Heavy-Chain and Light-Chain Mutations at a Mixed, Positively Charged Protein Surface

How does an antibody settle on a surface that bristles with lysine and arginine, yet also offers oily and aromatic patches, polar groups and a few acids? Positive side chains on the binder risk repulsion, negative ones may find partners, and greasy ones need a greasy neighbor. The target is a putative methylated DNA-protein cysteine methyltransferase from Gammaproteobacteria, perhaps only one domain of it. The binder is an antibody Fv, a heavy-chain and a light-chain variable domain.

Both the structures and the verdicts below are computed: a structure prediction model's rating of the interface, not a laboratory test, decides how each round is labelled.

Target sequence: MNDSQKIYQVLHSIPKGRLCSYGEVAKLAGLPGKARWVGKLLSQLPADSKLPWFRVINAQGKISFPPGSESHSRQLNHLIEEGSADHQGKILWRECRWC

Starting antibody, the first parent sequence: VH: QVHLQQSGAELLRPGTSVKMSCKASGYTSTYSTVGWTKQRPGHGLEWIGDIFSRSGRTNYNEKFKGKATLTADKSSSTAYMQFSSLTSEDSAIYYCAREPPKPVVRGLLPYWGQGTSVTVSS VL: DIILTQDELSNPVTSGESVSISCRSSKSGFQGIPIIIVNWFLQRPGQSPQLLIYLISNRASGVSDRFSGSGSGTDFTLEISRVKAEDVGVYYCQQVYGDIVTFGGGTKLEIK

Computed backbone of the complex, before any changes:
């Protein structure tokens, strides 16, 4: 299994309503220290991908896209839908952290 | 050291319900998923569903939707499973299992309870 | 529906022998990517299941290096080298696909 497949397998494993950081995804995939590469890999997913890329946020418990950007809003809406953010847009990092 | 203690054996009549428990000790986090598994005598393991104990969010095997109800009490580190409308087909050992506090993969279940035996007699 | 098929072992195994236990899935990959979460458990007589292998090939903590897992696509294998009396029991494979967890029917290991 190549390195990108290891990352996708970890991504696929993140349960609905749970969250991971980029660094923890890399660590779980056996690729410690590769957090930036995880971010690059997730940014390359097709727009219609069913892999749960949106369950990955930064280590501070925030979406990495600039606040107010369209990408930030799309990811946040996914998190609200799954209950890992509240209806006011607060990400429930402490409560929903899987890894 | 993590330990999962399940409630004791149950002898029940058809048409009734049962609620069994799974209490964790030696566990420093409430961020784990609790899974439930059925095993009839002479048969294999069958996944019923799971619950994320902190949020109460559940996933069910379609076969058990409407039959099983999973709940959790965060303050006591106890998960519950209720079975309704019991029949002889529900006679089985029921196991709870927990993911580690920092899971590696979904379905990674290193911690198992001792099982709860349920017997439904006519 | 996902079905995991595990074949029966045809004969009891001689102590010290190696054995392979198969698990075949009715579905492969998630979203066209050949990623299958496959775990292995041992249930010894009268005991709760014990995790042996996770993510196809990783041994759980405290599990002997006599156990190894492999596979891809729809075909997965648990190998046990130098089989001992303590290995007696039923071996289950488990697959996770989306939010659905499935166990195989089990493979009984007996020693003659």
């Amino acid at each position: 299994m190549n390195d990108s497949q290891k990352i996708y397998q970890v991504l696929h494993s993140i349960p609905k309503g749970r969250l991971c950081s980029y660094g923890e995804v890399a660590k779980l995939a056996g690729l410690p220290g590769k957090a930036r590469w995880v971010g690059k890999l997730l940014s390359q997913l097709p727009a219609d991908s069913k892999l749960p890329w949106f369950r990955v946020i930064n280590a501070q418990g925030k979406i990495s896209f600039p606040p107010g950007s369209e990408s930030h809003s799309r990811q946040l809406n996914h998190l609200i839908e799954e209950g890992s953010a509240d209806h006011q847009g607060k990400i429930l990092w402490r409560e929903c952290r899987w890894c | 050291q993590v330990h999962l203690q399940q409630s004791g054996a149950e002898l029940l009549r058809p048409g009734t319900s049962v609620k069994m428990s799974c209490k964790a000790s030696g566990y420093t986090s409430t961020y784990s998923t609790v899974g439930w598994t059925k095993q009839r005598p002479g048969h294999g393991l069958e996944w019923i569903g799971d619950i994320f104990s902190r949020s109460g969010r559940t996933n069910y095997n379609e076969k058990f939707k409407g039959k099983a109800t999973l709940t959790a009490d965060k303050s006591s580190s106890t998960a519950y499973m209720q079975f309704s409308s019991l029949t002889s087909e529900d006679s089985a050992i029921y196991y709870c299992a927990r993911e580690p506090p920092k899971p590696v993969v979904r379905g990674l279940l290193p911690y198992w309870g001792q099982g709860t035996s349920v017997t439904v007699s006519s | 529906d996902i079905i995991l098929t595990q074949d029966e072992l045809s004969n009891p195994v001689t102590s010290g022998e190696s054995v392979s236990i198969s698990c075949r899935s009715s579905k492969s990959g998630f979203q066209g990517i050949p990623i299958i979460i496959v775990n292995w458990f041992l249930q010894r007589p009268g005991q709760s299941p014990q995790l042996l292998i996770y993510l196809i090939s990783n041994r759980a903590s405290g599990v002997s290096d006599r156990f190894s897992g492999s596979g891809s696509g729809t075909d997965f294998t648990l190998e046990i080298s130098r089989v001992k009396a303590e290995d007696v029991g039923v071996y289950y494979c488990q697959q996770v696909y989306g939010d659905i967890v499935t166990f195989g029917g089990g493979t009984k290991l007996e020693i003659k």

Residues are numbered sequentially along each chain. Each round alters the current parent sequence, which is replaced only when a variant is predicted to bind better.

1. In CDR-H3, heavy-chain Pro103 rests against target Trp98; in CDR-L3, light-chain Tyr97 only grazes target His12. What happens with heavy-chain P103F and light-chain Y97S together? Computed binding goes down, and the parent sequence stays. Neither new side chain is placed reliably, so the contacts do not explain the drop or divide the blame. Aromatic Phe103 might have been expected to suit Trp98, but that alone is evidently not enough here.

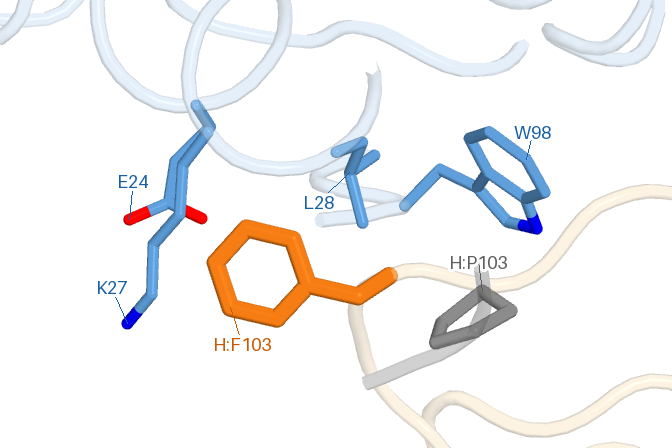
Heavy-chain P103F laid onto the earlier design's pose, near target Glu24, Lys27, Leu28 and Trp98, with the old side chain gray, the new one orange and the target's residues blue. Each close-up shows one of several predicted models, with close polar atoms joined by dashes; some don't hold up in repeat predictions, and the text doesn't count them.

2. Heavy-chain Phe52, in CDR-H2, lies against target Arg18, while heavy-chain Arg106, in CDR-H3, covers target Ser13 and Pro15. How does the antibody fare with F52R/R106P? It is predicted to bind less well, so the parent sequence is kept. The model gives no dependable position for either replacement. One likely factor is charge, since Arg52 would bring a second positive group toward Arg18.

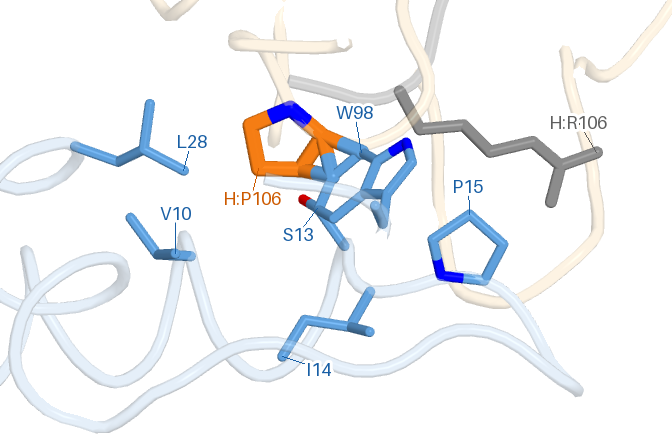
Heavy-chain R106P beside target Val10, Ser13, Ile14, Pro15, Leu28 and Trp98.

3. Heavy-chain Arg57, in CDR-H2, sits against target Lys16 despite their matching charges, and heavy-chain Val104, in CDR-H3, lightly brushes target Leu28 and Trp98. Does R57D/V104Y improve matters? No: computed binding falls, and the parent sequence is unchanged. The new contacts cannot be read with confidence. Asp57 could in principle attract Lys16, so simple charge pairing does not account for this result.

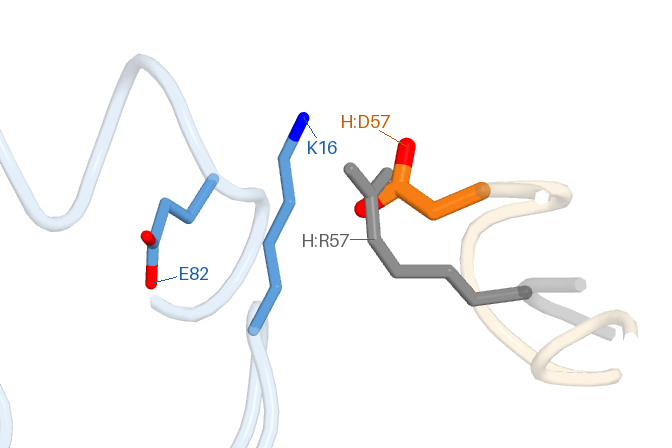
Heavy-chain R57D beside target Lys16 and Glu82.

4. Heavy-chain Tyr31, in CDR-H1, uses its backbone to hydrogen-bond target Arg18, and heavy-chain Pro103 again leans on target Trp98. What does Y31W/P103V do? Computed binding declines, and the variant is set aside. Both new residues are poorly resolved in the model. Val103 is smaller than proline's earlier replacement, Phe103, and is no more successful, so size alone does not seem to be the issue.

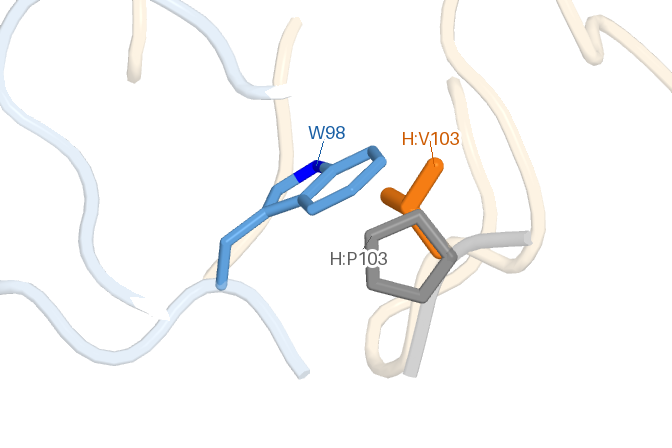
Heavy-chain P103V beside target Trp98.

5. Two light-chain residues change next: Ile33, in CDR-L1, nestles against target Tyr8 and Leu51, and Leu55, in CDR-L2, touches target Gln9. Can the interface accept I33E/L55I? The prediction is weaker binding, and the parent sequence carries on. No trustworthy contacts emerge for either residue. A plausible reason is that Glu33 puts a charge where an oily side chain had met Leu51.

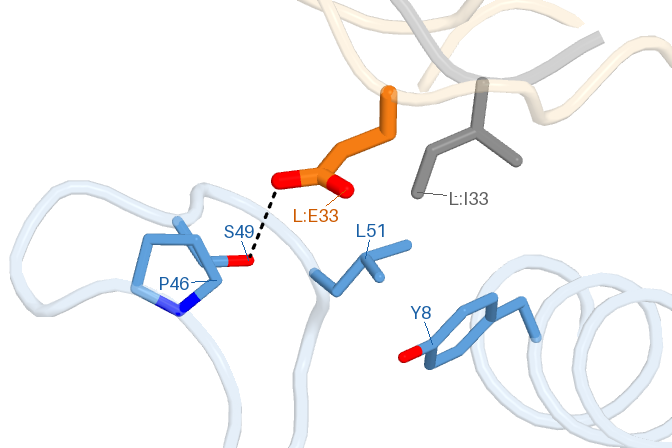
Light-chain I33E beside target Tyr8, Pro46, Ser49 and Leu51.

6. Suppose heavy-chain Pro103, against target Trp98, becomes glutamate, while light-chain Gly98, in CDR-L3, whose backbone hydrogen-bonds target His12, becomes serine. Where do P103E and G98S lead? Computed binding goes down once more, leaving the parent sequence in place. The new arrangement is uncertain at both sites. Glu103 probably gives up nonpolar contact with Trp98, though the serine may share responsibility.

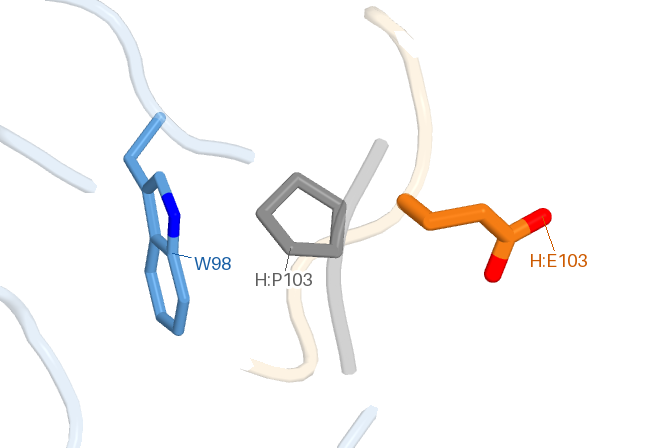
Heavy-chain P103E beside target Trp98.

7. Within light-chain CDR-L1, Ile35 lies against target Tyr8 and Gln9, and Ile37 against target Ser13. What follows from I35P/I37G? Computed binding is essentially level, so the parent sequence remains. Pro35 and Gly37 now make only slight contact with Gln9, but neighboring light-chain Ile36 moves onto Ser13. That replacement contact may offset some of what is lost.

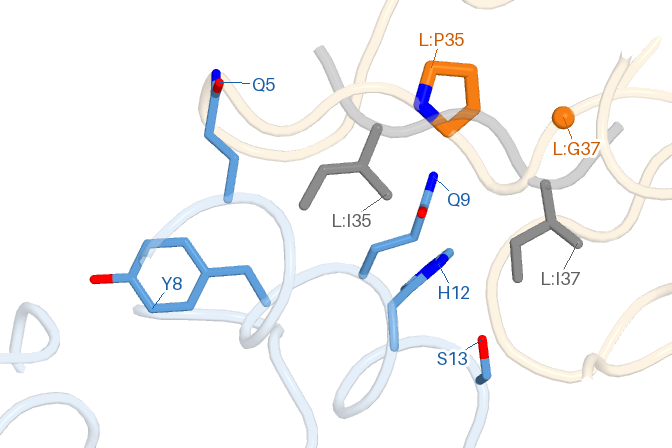
Light-chain I35P and I37G beside target Gln5, Tyr8, Gln9, His12 and Ser13.

8. Heavy-chain Arg57 still faces target Lys16, and light-chain Ile35 still covers target Tyr8 and Gln9. How does the pair R57V, heavy-chain, and I35L, light-chain, perform? Computed binding rises sharply, and this variant becomes the parent sequence. Val57 rests on target Gly17 and Gly83, heavy-chain Asn59 reaches Lys16, and Leu35 merely skims His12. Removing a positive charge beside Lys16 is a likely help, although the two mutations are not separated.

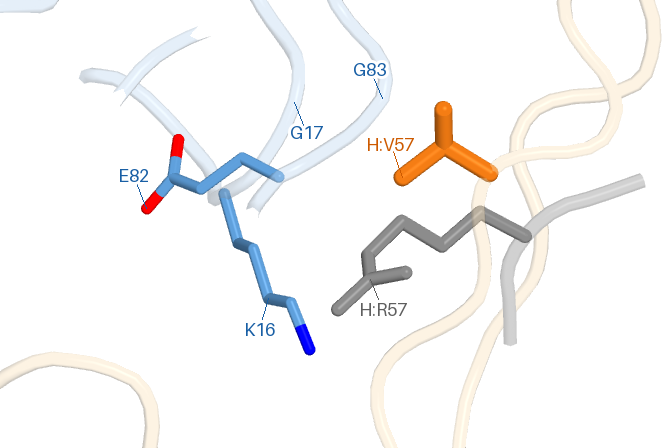
Heavy-chain R57V beside target Lys16, Gly17, Glu82 and Gly83.

9. Light-chain Ile37 contacts target Ser13, and light-chain Val96, in CDR-L3, just reaches target His12. What do two histidines, I37H/V96H, bring? Computed binding goes up, and the parent sequence now includes both. His96 lies firmly against His12, while His37 has only light contact with Ser13. Elsewhere, the side chains of heavy-chain Arg106 and light-chain Asp99 hydrogen-bond the target backbone at Ser13 and Lys16. The larger, aromatic His96 probably covers His12 better than valine did.

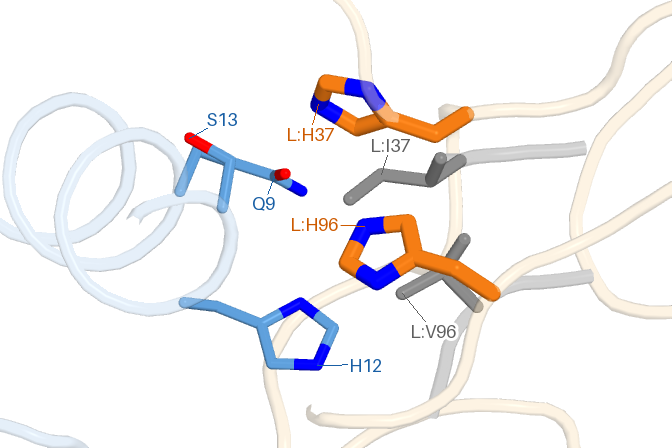
Light-chain I37H and V96H beside target Gln9, His12 and Ser13.

10. Heavy-chain Arg54, in CDR-H2, lies along target Glu95, and light-chain Tyr97 grazes target His12. Is the interface better served by heavy-chain R54K with light-chain Y97M? Computed binding drops steeply, and the parent sequence holds. Yet Lys54 keeps its place on Glu95 and hydrogen-bonds the backbone of Arg94, and Met97 sits more fully on His12. Light-chain Gln31 does lose its contacts with Lys50, a loss that may contribute.

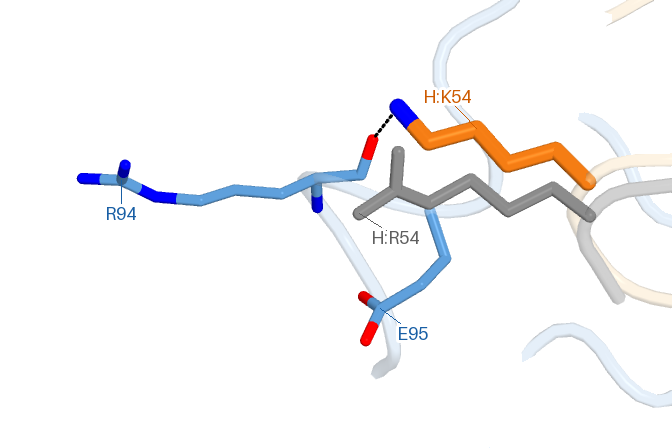
Heavy-chain R54K beside target Arg94 and Glu95.

11. Heavy-chain Arg106 hydrogen-bonds the backbone of target Ser13 and covers Ser13 and Pro15; light-chain Phe30, in CDR-L1, spans target His12, Lys50 and Leu51. What becomes of heavy-chain R106F with light-chain F30L? Predicted binding is far worse, so neither is retained. Phe106 keeps the Ser13 and Pro15 contacts and adds Trp98, and Leu30 touches the same residues as before. What Phe106 cannot replace is the arginine's hydrogen bond, a probable part of the cost.

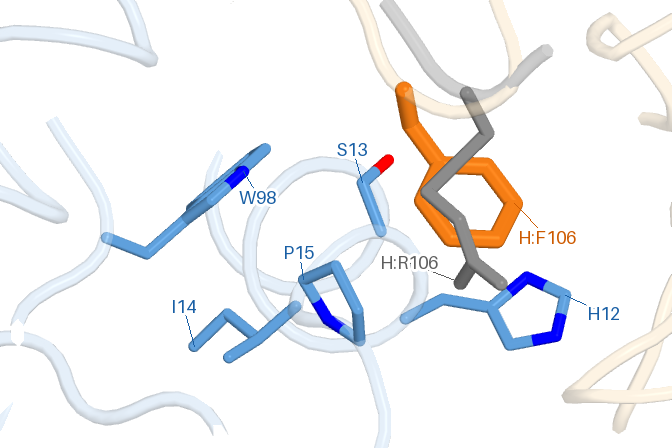
Heavy-chain R106F beside target His12, Ser13, Ile14, Pro15 and Trp98.

12. Heavy-chain Arg54 again lies along target Glu95, and light-chain Leu35 skims target His12. How do heavy-chain R54L and light-chain L35I change the picture? Computed binding improves, and the variant becomes the parent sequence, with light-chain position 35 back to its original isoleucine. Leu54 still rests on Glu95, and light-chain His37 now hydrogen-bonds Gln9 and sits closely on Ser13. Leucine plausibly helps by removing a positive charge near target Arg94, a charge that lysine would keep.

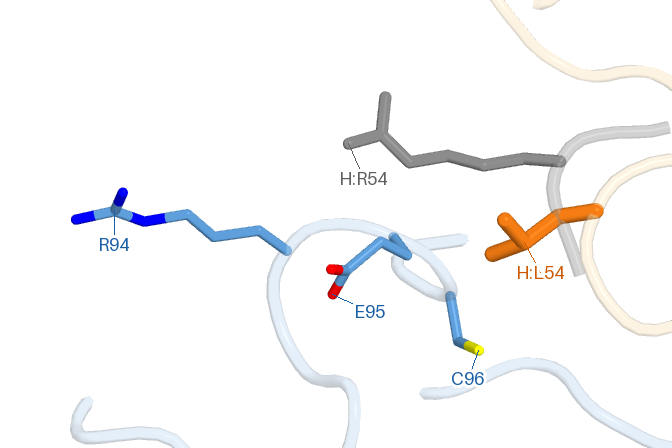
Heavy-chain R54L beside target Arg94, Glu95 and Cys96.

13. Heavy-chain Val105, in CDR-H3, has slight contact with target Trp98, and light-chain Tyr97 has the same with target His12. What is the effect of heavy-chain V105P and light-chain Y97F? Computed binding falls a long way, and the parent sequence survives. Pro105 shifts its faint contact to Ser13, while Phe97 still only grazes His12. Arg106 next door loses its hydrogen bond to Ser13, perhaps because proline restricts the loop.

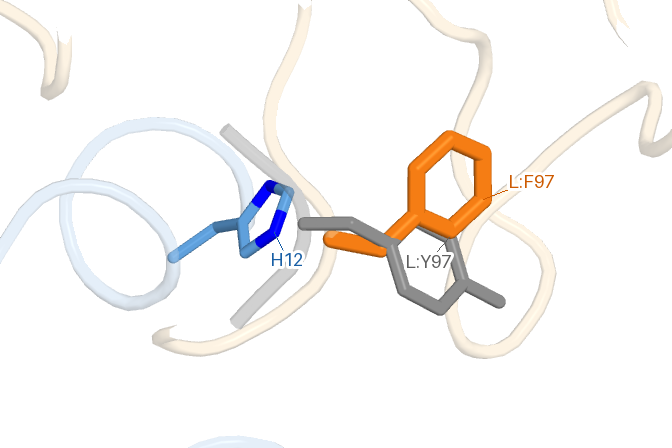
Light-chain Y97F beside target His12.

14. Heavy-chain Val104 fits against target Leu28 and Trp98, whereas heavy-chain Gly107, also in CDR-H3, has no lasting target contact. Can the loop take V104I/G107R? Computed binding is much lower, and the variant is dropped. Neither side chain has a dependable modelled position. Extra bulk at both sites may be hard to fit, but the contacts cannot confirm it.

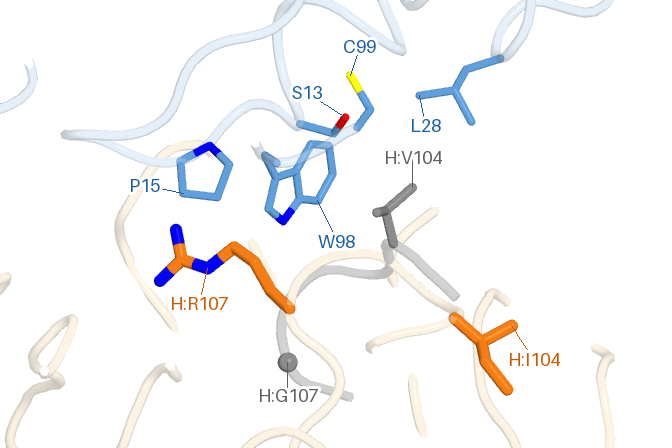
Heavy-chain V104I and G107R laid onto the earlier design's pose, near target Ser13, Pro15, Leu28, Trp98 and Cys99.

15. Now heavy-chain Gly107, without a steady partner, becomes arginine while light-chain Phe30, across target His12, Lys50 and Leu51, becomes isoleucine. What results from G107R and F30I? A large fall in computed binding, so the parent sequence stands. Arg107 covers Ser13, Pro15 and Trp98, but Arg106 loses its contacts with Ser13 and Pro15, and Ile30 no longer meets Lys50. The bulky newcomer probably displaces Arg106.

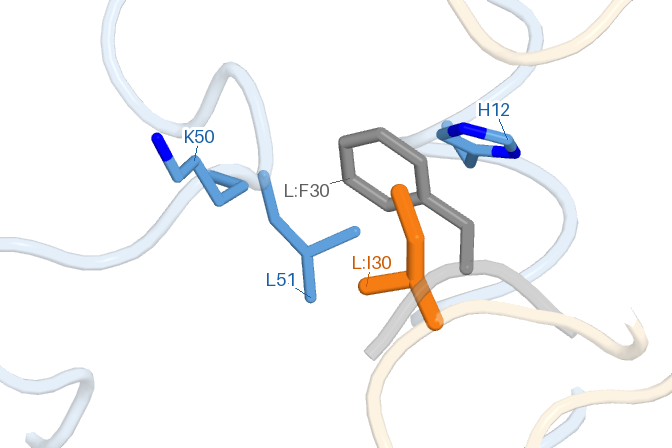
Light-chain F30I beside target His12, Lys50 and Leu51.

16. At this stage heavy-chain Tyr31 has no steady target contact, and heavy-chain Ser55, in CDR-H2, lightly touches target Gly83. What do Y31R/S55N achieve? Predicted binding is far weaker, and the parent sequence is retained. Arg31 hydrogen-bonds the backbone of Arg94, Glu95 and Arg97, yet it also approaches Arg18, and Asn55 makes only faint contacts. Repulsion between the two arginines is a reasonable suspect.

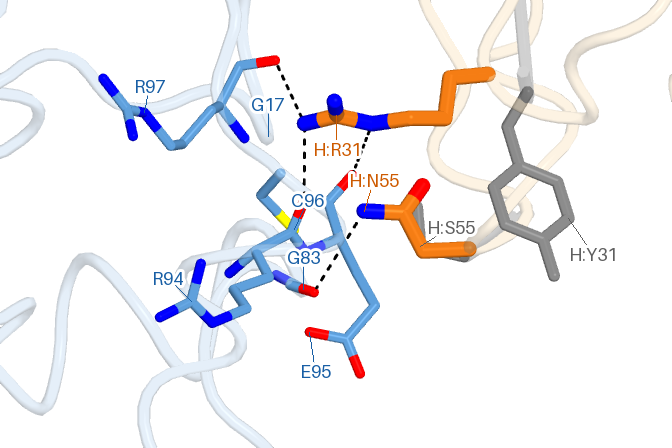
Heavy-chain Y31R and S55N beside target Gly17, Gly83, Arg94, Glu95, Cys96 and Arg97.

17. Heavy-chain Ser55, near target Gly83, and heavy-chain Val105, near target Trp98, change together. Is S55N/V105P tolerated? Not according to the model: computed binding plunges, and the parent sequence persists. Asn55 gains a hydrogen bond to the backbone of Gly83, but Pro105 loses steady contact and Arg106 again gives up its bond to Ser13. As before, a proline-restricted loop may be involved.

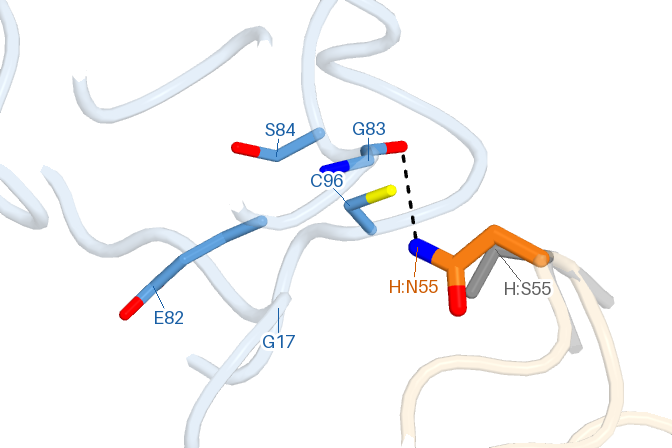
Heavy-chain S55N beside target Gly17, Glu82, Gly83, Ser84 and Cys96.

18. What if heavy-chain Ser55, lightly touching target Gly83, becomes asparagine while heavy-chain Gly107, with no steady contact, becomes arginine? With S55N/G107R, computed binding again falls heavily, and the parent sequence is kept. The model does not settle on a clear position for either residue, so the contacts offer no explanation.

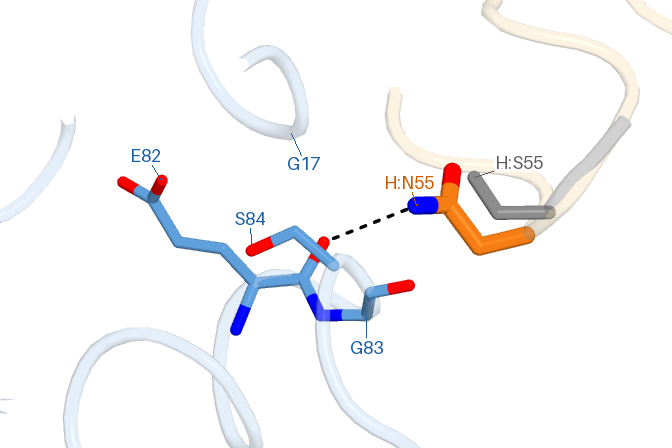
Heavy-chain S55N beside target Gly17, Glu82, Gly83 and Ser84.

The best design overall is therefore the one from round 12, predicted to bind far better than the starting antibody. It differs from the start by heavy-chain R54L/R57V and light-chain I37H/V96H.

Final antibody: VH: QVHLQQSGAELLRPGTSVKMSCKASGYTSTYSTVGWTKQRPGHGLEWIGDIFSLSGVTNYNEKFKGKATLTADKSSSTAYMQFSSLTSEDSAIYYCAREPPKPVVRGLLPYWGQGTSVTVSS VL: DIILTQDELSNPVTSGESVSISCRSSKSGFQGIPIIHVNWFLQRPGQSPQLLIYLISNRASGVSDRFSGSGSGTDFTLEISRVKAEDVGVYYCQQHYGDIVTFGGGTKLEIK

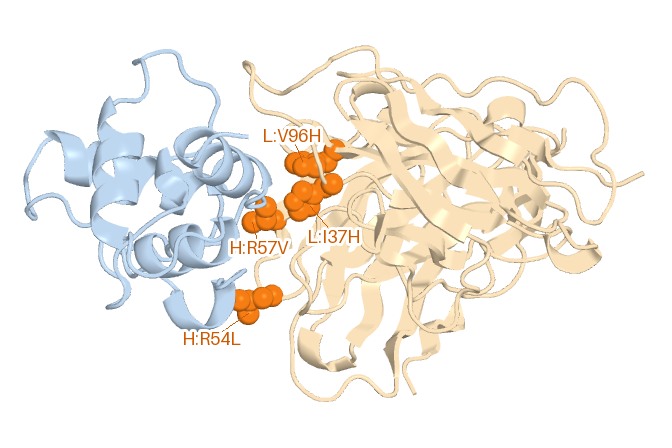
The whole final complex, with the target pale blue, the binder pale orange and the side chains that differ from the start shown as orange spheres.

What does this target want from a binder? In CDR-H2, the predictions favor uncharged, oily side chains facing its positive patches: Phe52 by Arg18, Leu54 by Glu95 and near Arg94, and Val57 by Lys16. Arginine at 57 and arginine or lysine at 54 rank lower, but aspartate at 57 also fails, so a negative charge is no automatic remedy. The acid that does appear well placed is light-chain Asp99, which in the final model pairs with Arg55 and hydrogen-bonds the backbone of Lys16.

In CDR-H3, the predictions favor keeping Pro103 and Val104 near Trp98, and Arg106 for its hydrogen bond to Ser13. Proline at 105 and arginine at 107 are best avoided, as is asparagine at 55 in CDR-H2; each appears only in poorly ranked variants, though always with a partner mutation.

On the light chain, the favored features are aromatic Phe30 over His12, Lys50 and Leu51, polar Gln31 by Ser49 and Lys50, oily Ile33 by Tyr8, and Gly98, whose backbone bonds His12. Histidines at 37 and 96 suit the polar Gln9, His12 and Ser13 region, but they arrived together, so their separate worth is unknown. Position 35 looks more forgiving. Replacements for Tyr97 never accompany a gain, yet none was tested alone. A good contact at one residue, these rounds suggest, does not guarantee a better interface.